# Tuning a minibinder against toxin HigB-2

The target is toxin HigB-2 from Anaerolineae, possibly a single domain of the protein. The binding site spans helices near both ends of its chain, a sheet of strands and the neighboring loops, and mixes hydrophobic with charged side chains.

Target sequence: MEVIGISVFTRQIQQLFTDDEYRLLQSVLIQRPDFGKVIPQSGGLRKKRWSLGKKRKLGGVRIIYFWAISNNQLLLLFIYAKNKTDDLSLDQLKQLESIIKKDYP

The starting binder has 87 residues and meets the site with four helices and a trailing loop.

Starting binder: ESVEVRIMKEALKIISAYVASGSLKKAVKALAKKFNLLELLLIARNIAMSMFRAGASDKDIDTVANHFGKALDKKMGDPDAEDDDDQ

Modelled complex:
């Protein structure tokens, strides 16, 4: 089974996971690709909660993925934590707006 | 233009309306009201990718992703809300 993460999710994984934790996540999903709950009306996307050692008290992370059964592929699409999140400053928000405008003028 | 680009241009209009208020949370809440689950996921993914390409810090990318994650959970009918809402 092939596991595919897009570049931004690879960066997020490196921030949240040790290499061993990420390898365990991949191994578990390879063995049980249907382990995540199907998200209704999503066209087959799945959500899996995942507890990390240091972060399990903060709710861990959520992984949105797609199991492409015909290609035997797992597509890791989005990852996020449900812990308390700082907001962006006004300057950071202006930078975010500018970044998006550059890609979608 | 593609459906993806149209969605992102509409999302940008909403984000721009909330820049003066200085609240990403309010901008994401507004996006969640306008867009369905798949559209909101597309927006979140594309913004994170744009930030990555622009060299934004990992902390800033995670902050944006987490705000969208909370909105996505609410649109999914909150199947995991009880795990983390008590924090």

Every structure and outcome here reflects a prediction model's reading of the interface, and none is a laboratory measurement. All mutations are in the binder, and each mutant is built from the running best and compared with it.

## L41M + K59E

What happens with methionine at position 41 in helix 3 and a reversed charge at 59 in helix 4?

Result: Predicted affinity falls. Met41 keeps the leucine's contact with the target's Phe78 and also reaches Ile64. Lys59 only grazes the target's Asp86, and Glu59 has no lasting partner. Putting an acid near that aspartate may be unfavorable, but the two mutations cannot be separated.

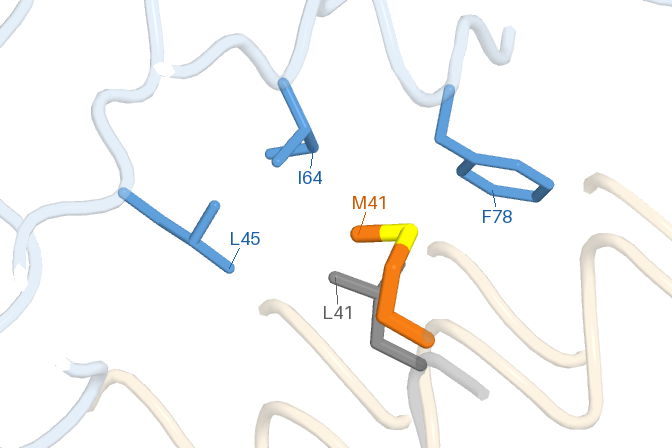
L41M beside the target's Leu45, Ile64 and Phe78, with the old side chain gray, the new one orange and target residues blue. In every panel, a dashed line is a polar contact in that particular model; a bond that most other predictions lack is treated as absent in the text.

## I15F

How does an aromatic ring fare at position 15 in helix 1?

Result: The mutant ranks about level with the running best. Ile15 just brushes the target's Ile100, whereas Phe15 lies against Leu93, Leu96, Glu97 and Ile100. The ring fits this largely hydrophobic surface, yet the wider contact brings no predicted gain.

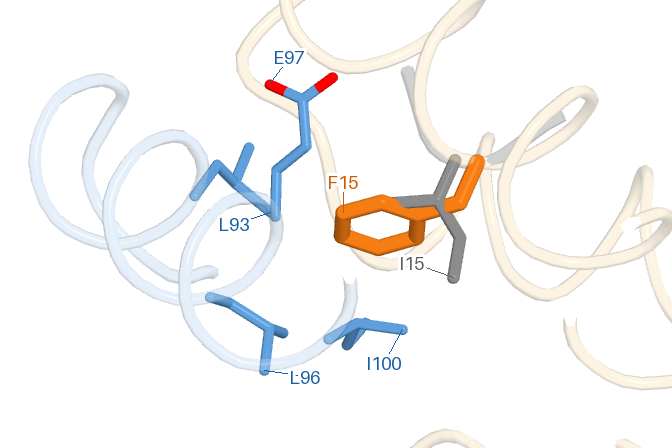
I15F with the target's Leu93, Leu96, Glu97 and Ile100.

## A54L + D73R

What follows from a larger side chain in helix 3 and an acid-to-base swap in helix 4?

Result: Predicted affinity falls sharply, and the binder can no longer be placed reliably. Before the change, Ala54 rests on the target's Ile99, while Asp73 forms a salt bridge with its Lys47 and a hydrogen bond with Tyr80. Arginine could repel that lysine, and leucine could crowd Ile99, but both explanations are inferences.

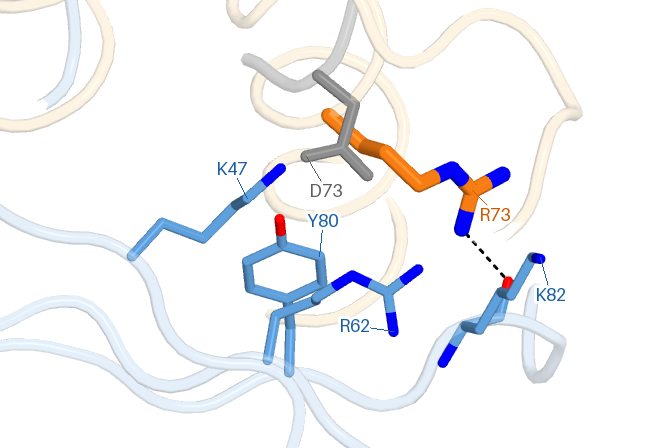
D73R with the target's Lys47, Arg62, Tyr80 and Lys82.

## M49V + D84L

What do valine in helix 3 and leucine in the trailing loop bring?

Result: Predicted affinity holds steady. Met49 lies against the target's Ile6 and Val8, which the shorter valine hardly reaches. Position 84 has no consistent partner in either form. The methionine's packing therefore seems dispensable, although a new contact between binder Leu37 and target Ile39 could offset its loss.

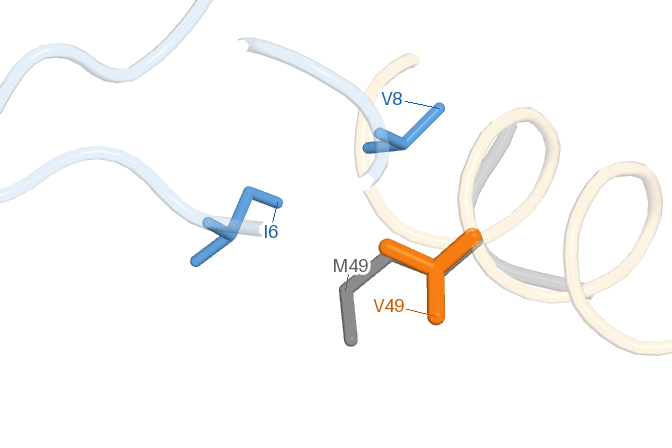
M49V with the target's Ile6 and Val8.

## L12E

What does an acid do in place of leucine in helix 1?

Result: The ranking is essentially unchanged. Glu12 retains the leucine's packing against the target's Ile100 and Lys101 and adds a salt bridge to that lysine. It also sits close to the target's Glu97, so attraction and repulsion may cancel.

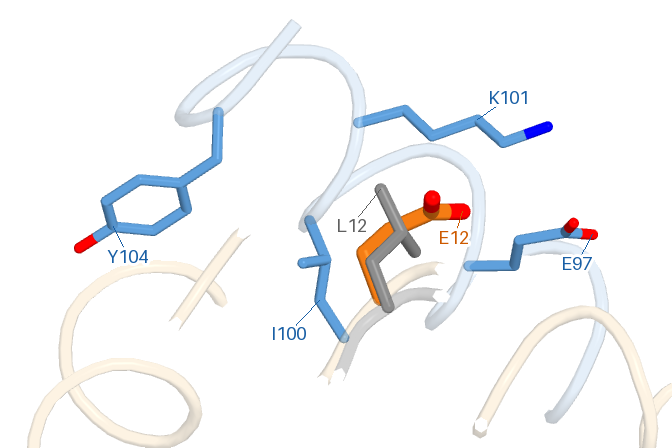
L12E with the target's Glu97, Ile100, Lys101 and Tyr104.

## T63W + A65D

How does helix 4 respond to a bulky ring and a new acid?

Result: This mutant ranks lower. Thr63 touches the target's Thr85 and Leu88; Trp63 covers the loop from Thr85 to Leu88 and hydrogen-bonds to the Asp86 backbone. Asp65 stays against the target's Phe78, like the alanine, and bonds to Gln12, while binder Asn66 loses its packing against target Ala81. A charge beside a hydrophobic ring may be costly, or the tryptophan may displace the helix.

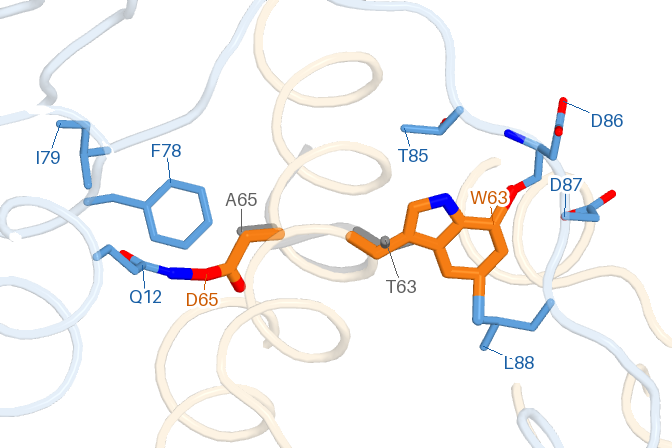
T63W + A65D with the target's Gln12, Phe78, Ile79 and Thr85 through Leu88.

## D60T

What comes of a small, neutral side chain at position 60 in helix 4?

Result: Predicted affinity stays much the same. Asp60 hydrogen-bonds to the target's Gln92, whereas Thr60 only skims Gln92 and Leu88. That bond appears to contribute little, perhaps because water serves both partners about as well.

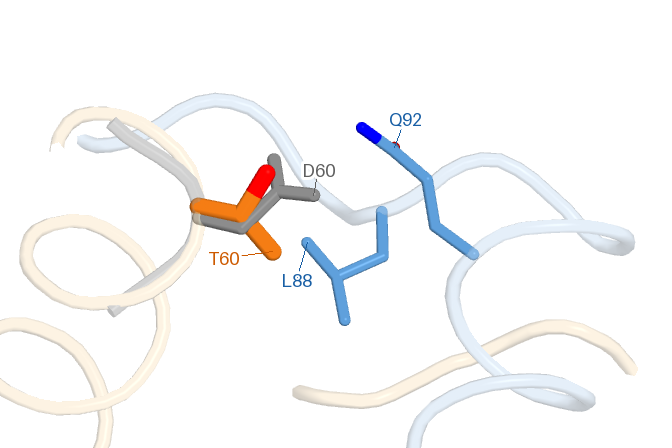
D60T with the target's Leu88 and Gln92.

## M49E + F52L

What is the effect of glutamate and leucine about one turn apart in helix 3?

Result: Predicted affinity rises, and this mutant becomes the running best. Glu49 keeps the methionine's contacts with the target's Ile6 and Val8. Leu52 meets the target's Ser7 and Arg11, as the phenylalanine does, and adds Val8. Elsewhere, binder Asp80 gains a salt bridge with target Arg62. The smaller leucine may seat the helix more snugly, though the credit belongs to the pair.

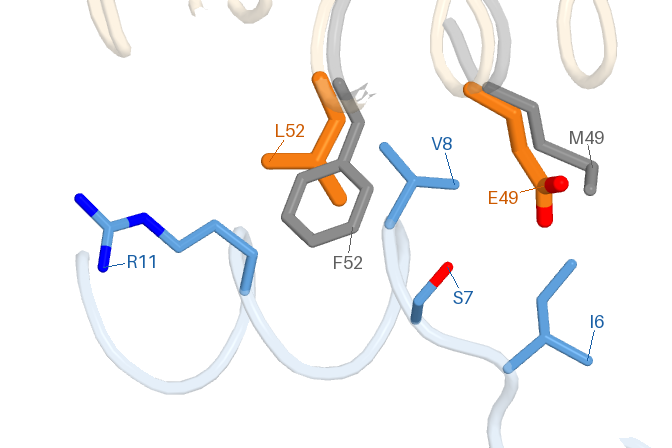
M49E + F52L with the target's Ile6, Ser7, Val8 and Arg11.

## I15V + E49D

What if one side chain in helix 1 and another in helix 3 each lose a carbon?

Result: The mutant ranks neither higher nor lower. Val15 settles against the target's Ile100, which the isoleucine scarcely meets. Asp49 trades packing against the target's Ile6 and Val8 for a hydrogen bond to Ser7. Either kind of contact seems acceptable there.

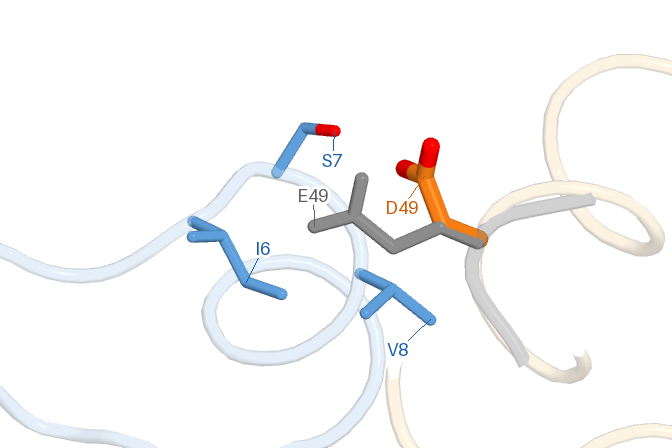
E49D with the target's Ile6, Ser7 and Val8.

## L38T + V64L

How do a smaller residue in helix 3 and a larger one in helix 4 fare together?

Result: There is little change in predicted affinity. Leu38 leans on the target's Ser42 and Leu45, while Thr38 only brushes Gln41 and Ser42. Position 64 stays marginally in touch with the target's Leu96 as either valine or leucine. Both positions appear peripheral.

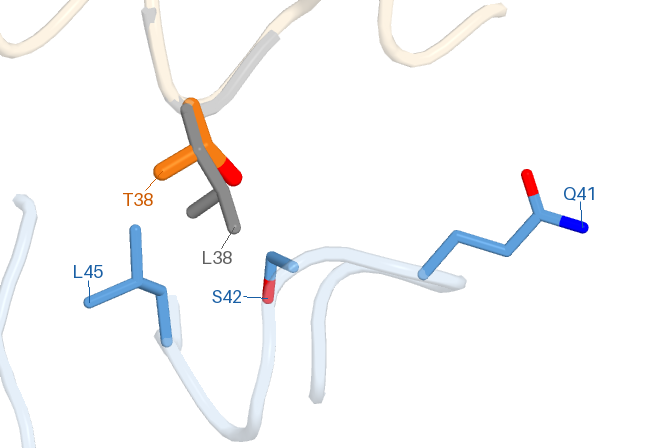
L38T with the target's Gln41, Ser42 and Leu45.

## E49R + D78A

What happens when an acid in helix 3 turns basic and one in the trailing loop turns neutral?

Result: Predicted affinity drops. Arg49 gives up the glutamate's packing against the target's Ile6 and Val8, keeping only a faint touch on Val8. Ala78 loses the aspartate's salt bridge with target Lys47, and binder Asp80 lets go of target Arg62. Both mutations make the binder more positive, which probably suits this basic site poorly.

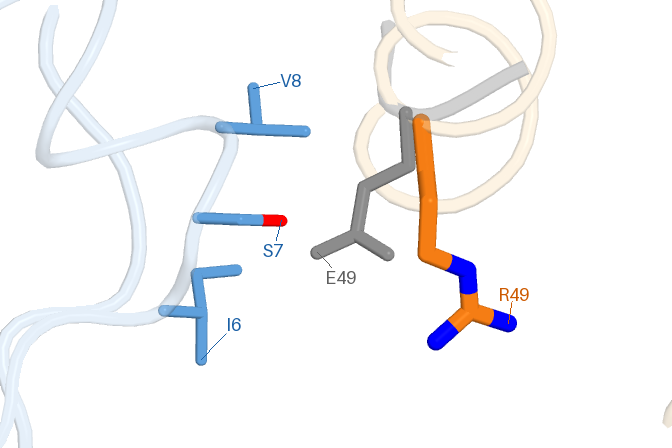
E49R with the target's Ile6, Ser7 and Val8.

## V19W + L72W

What does tryptophan do when placed in both helix 1 and helix 4?

Result: The double mutant ranks lower. Val19 sits against the target's Lys94 and Glu97; Trp19 moves to Leu93 and Leu96 and bonds to the Leu93 backbone. Trp72 leaves the leucine's partner, target Phe78, for Ile39 and Ile64. Binder Lys25 also loses a backbone hydrogen bond to target Asp87, suggesting that one or both rings disturb the fit.

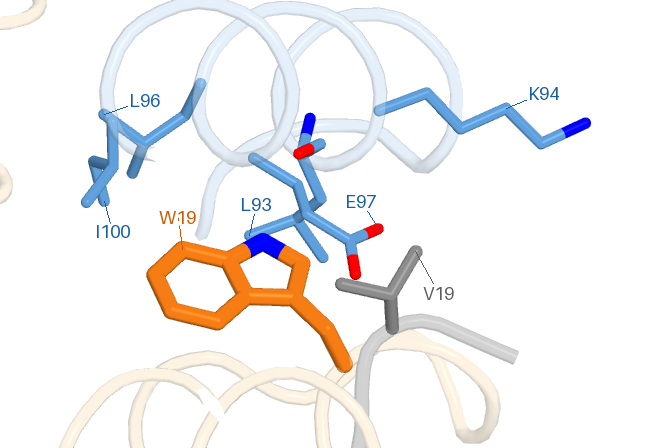
V19W with the target's Leu93, Lys94, Leu96, Glu97 and Ile100.

## R45I

How does a branched hydrophobic residue compare with arginine in helix 3?

Result: The mutant ranks higher and takes over as the running best. Arg45 contacts the target's Ile6, and Ile45 reaches both Ile6 and Phe78. This lone mutation replaces a charge with a nonpolar side chain on a nonpolar patch, which likely explains the predicted gain. It comes even though binder Asp80 loses its contacts with target Lys82.

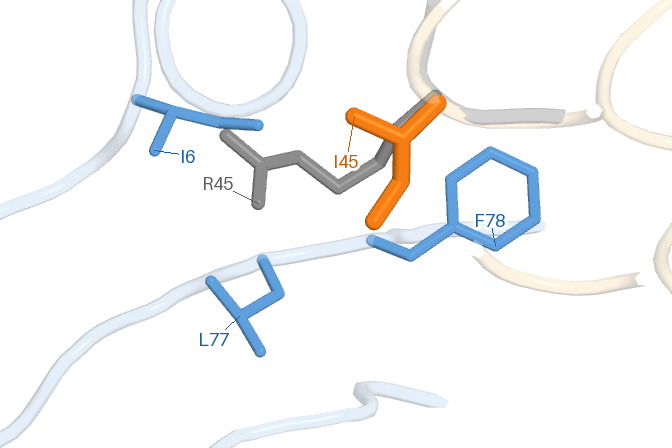
R45I with the target's Ile6, Leu77 and Phe78.

## D60L + A65M

What follows from making two positions in helix 4 larger and more hydrophobic?

Result: Predicted affinity rises, so both mutations join the running best. Leu60 exchanges the hydrogen bond with the target's Gln92 for packing against Leu88 and Gln92. Where Ala65 reaches only the target's Phe78, Met65 extends to Val8, Gln12 and Ile79 as well, apparently filling space between helix and strand. D60T suggests that the lost bond is cheap, but neither new residue is tested alone.

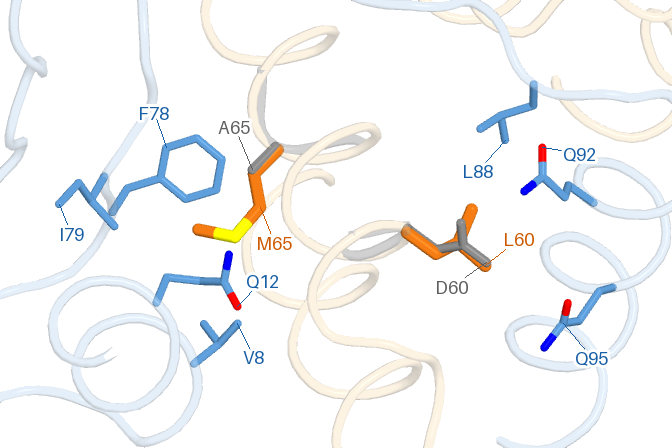
D60L + A65M with the target's Val8, Gln12, Phe78, Ile79, Leu88 and Gln92.

## D73S

What does serine do in place of aspartate in helix 4?

Result: Predicted affinity falls steeply. Ser73 preserves the hydrogen bond to the target's Tyr80 but loses the packing against that ring and the salt bridge to Lys47. Farther away, binder Ile45 slips off target Phe78, and a new salt bridge between binder Asp62 and target Arg11 does not compensate. With only one mutation present, the aspartate stands out as a likely anchor.

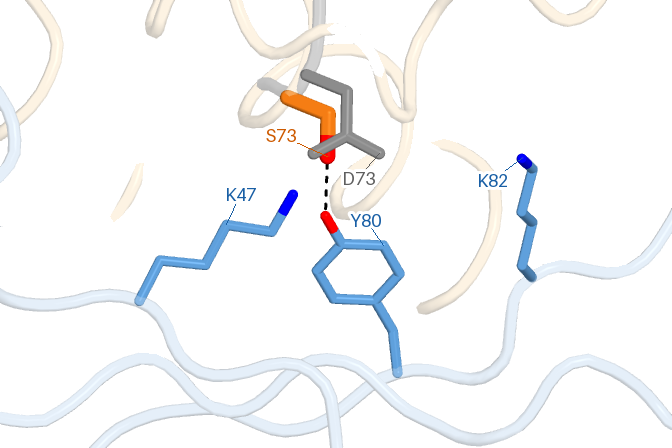
D73S with the target's Lys47, Tyr80 and Lys82.

## A48G + D73L

How does glycine in helix 3 combine with leucine in helix 4?

Result: It ranks below the running best. Gly48 keeps little of the alanine's contact with the target's Val8. Leu73 lies against the target's Arg62 and Tyr80 but forms neither the Lys47 salt bridge nor the Tyr80 hydrogen bond. Binder Ala44 and Ile45 also leave target Phe78. The decline is milder than with serine, perhaps because leucine retains some packing, though the glycine clouds the comparison.

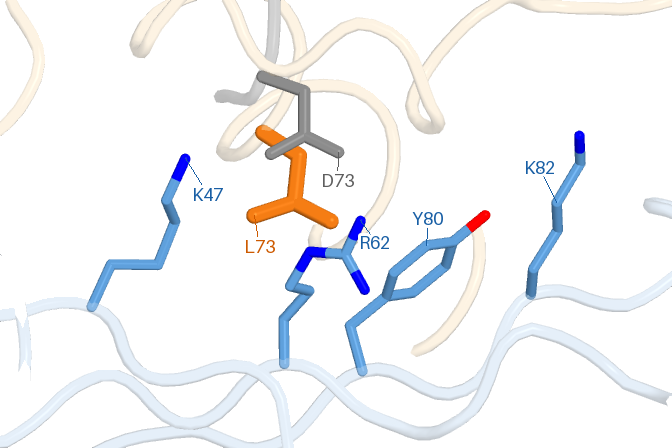
D73L with the target's Lys47, Arg62, Tyr80 and Lys82.

## M8L + A48N

What comes of leucine in helix 1 together with asparagine in helix 3?

Result: The mutant ranks far lower. Leu8 still meets the target's Tyr104 and Asn48 still meets its Val8, so their own contacts do not explain the loss. Nearby, binder Leu41 leaves target Ile64 and binder Ile45 leaves target Phe78. A larger, polar residue at 48 may push helix 3 out of place, but M8L could also contribute.

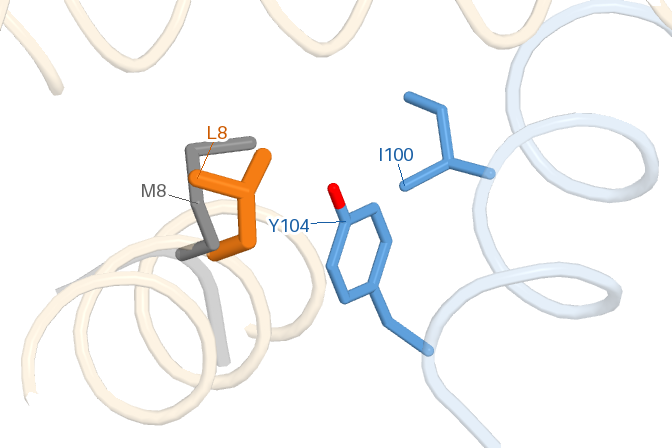
M8L with the target's Ile100 and Tyr104.

## G22D

What does an acid do in the loop after helix 1?

Result: Predicted affinity is about the same. Gly22 hovers by the target's Asp87, Leu88, Leu90 and Leu93, while Asp22 rests on Leu90. The loop seems to have room for a side chain, but this one finds no charged partner.

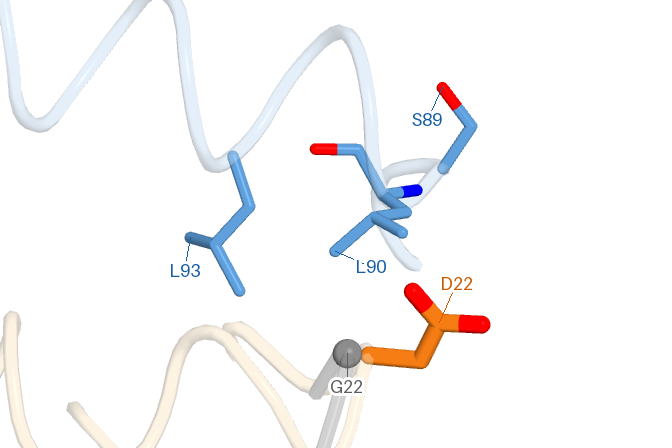
G22D with the target's Ser89, Leu90 and Leu93.

## L38M + E49P

How does helix 3 take methionine at 38 and proline at 49?

Result: There is a large fall in predicted affinity. Position 38 shifts from the target's Leu45 to Ser42. In the running best, Glu49 touches the target's Val8 and hydrogen-bonds to its backbone; Pro49 makes no stable contact. Proline lacks the backbone NH that a helix needs, so distortion is the likeliest cause, especially as position 38 tolerates threonine.

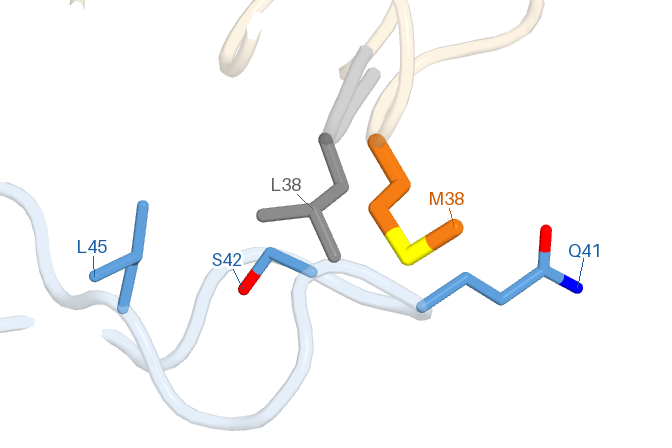
L38M with the target's Gln41, Ser42 and Leu45.

## The final design

The overall best carries R45I + M49E + F52L + D60L + A65M. It ranks far higher than the start, and its interface is predicted with confidence.

Final binder: ESVEVRIMKEALKIISAYVASGSLKKAVKALAKKFNLLELLLIAINIAESMLRAGASDKLIDTVMNHFGKALDKKMGDPDAEDDDDQ

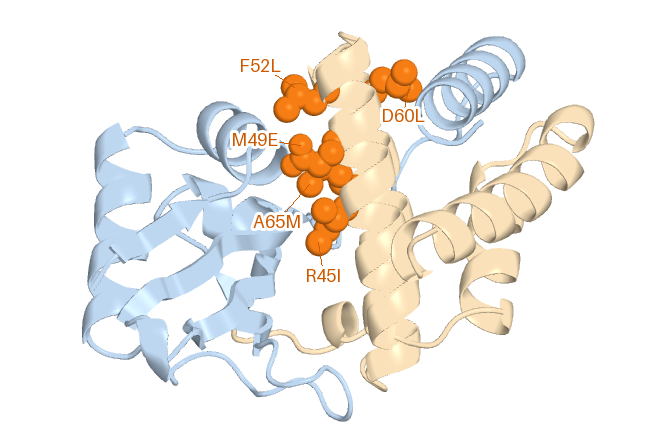
The whole final complex, with the target pale blue, the binder pale orange and the side chains that differ from the start as orange spheres.

## What this target wants from a binder

The predictions favor a hydrophobic center over the target's Ile6, Val8 and Phe78. Binder Leu41, Ala44, Ile45, Ala48, Leu52, Met65 and Leu72 supply it, with the most direct evidence for isoleucine over arginine at 45. Binder Leu60 extends the packing to target Leu88, while Leu12, Ile47 and Met51 cover the target's Leu96, Ile99 and Ile100.

Around that center, the predictions favor acids facing the target's basic residues. Above all, keep binder Asp73 against target Lys47 and Tyr80, since every mutant replacing it ranks lower. Binder Asp78 also pairs with Lys47, and Asp58 with target Arg11, although their individual worth is untested. Binder positions 12, 15, 22, 38 and 49 tolerate some variety.

Judging from paired mutations, avoid proline in helix 3, glycine or asparagine at 48, aspartate at 65, added positive charge near the target's basic residues, and tryptophan at 19, 63 or 72. Extra contacts alone do not ensure higher predicted affinity; the favored changes add packing while leaving the central patch and the Asp73 salt bridge in place.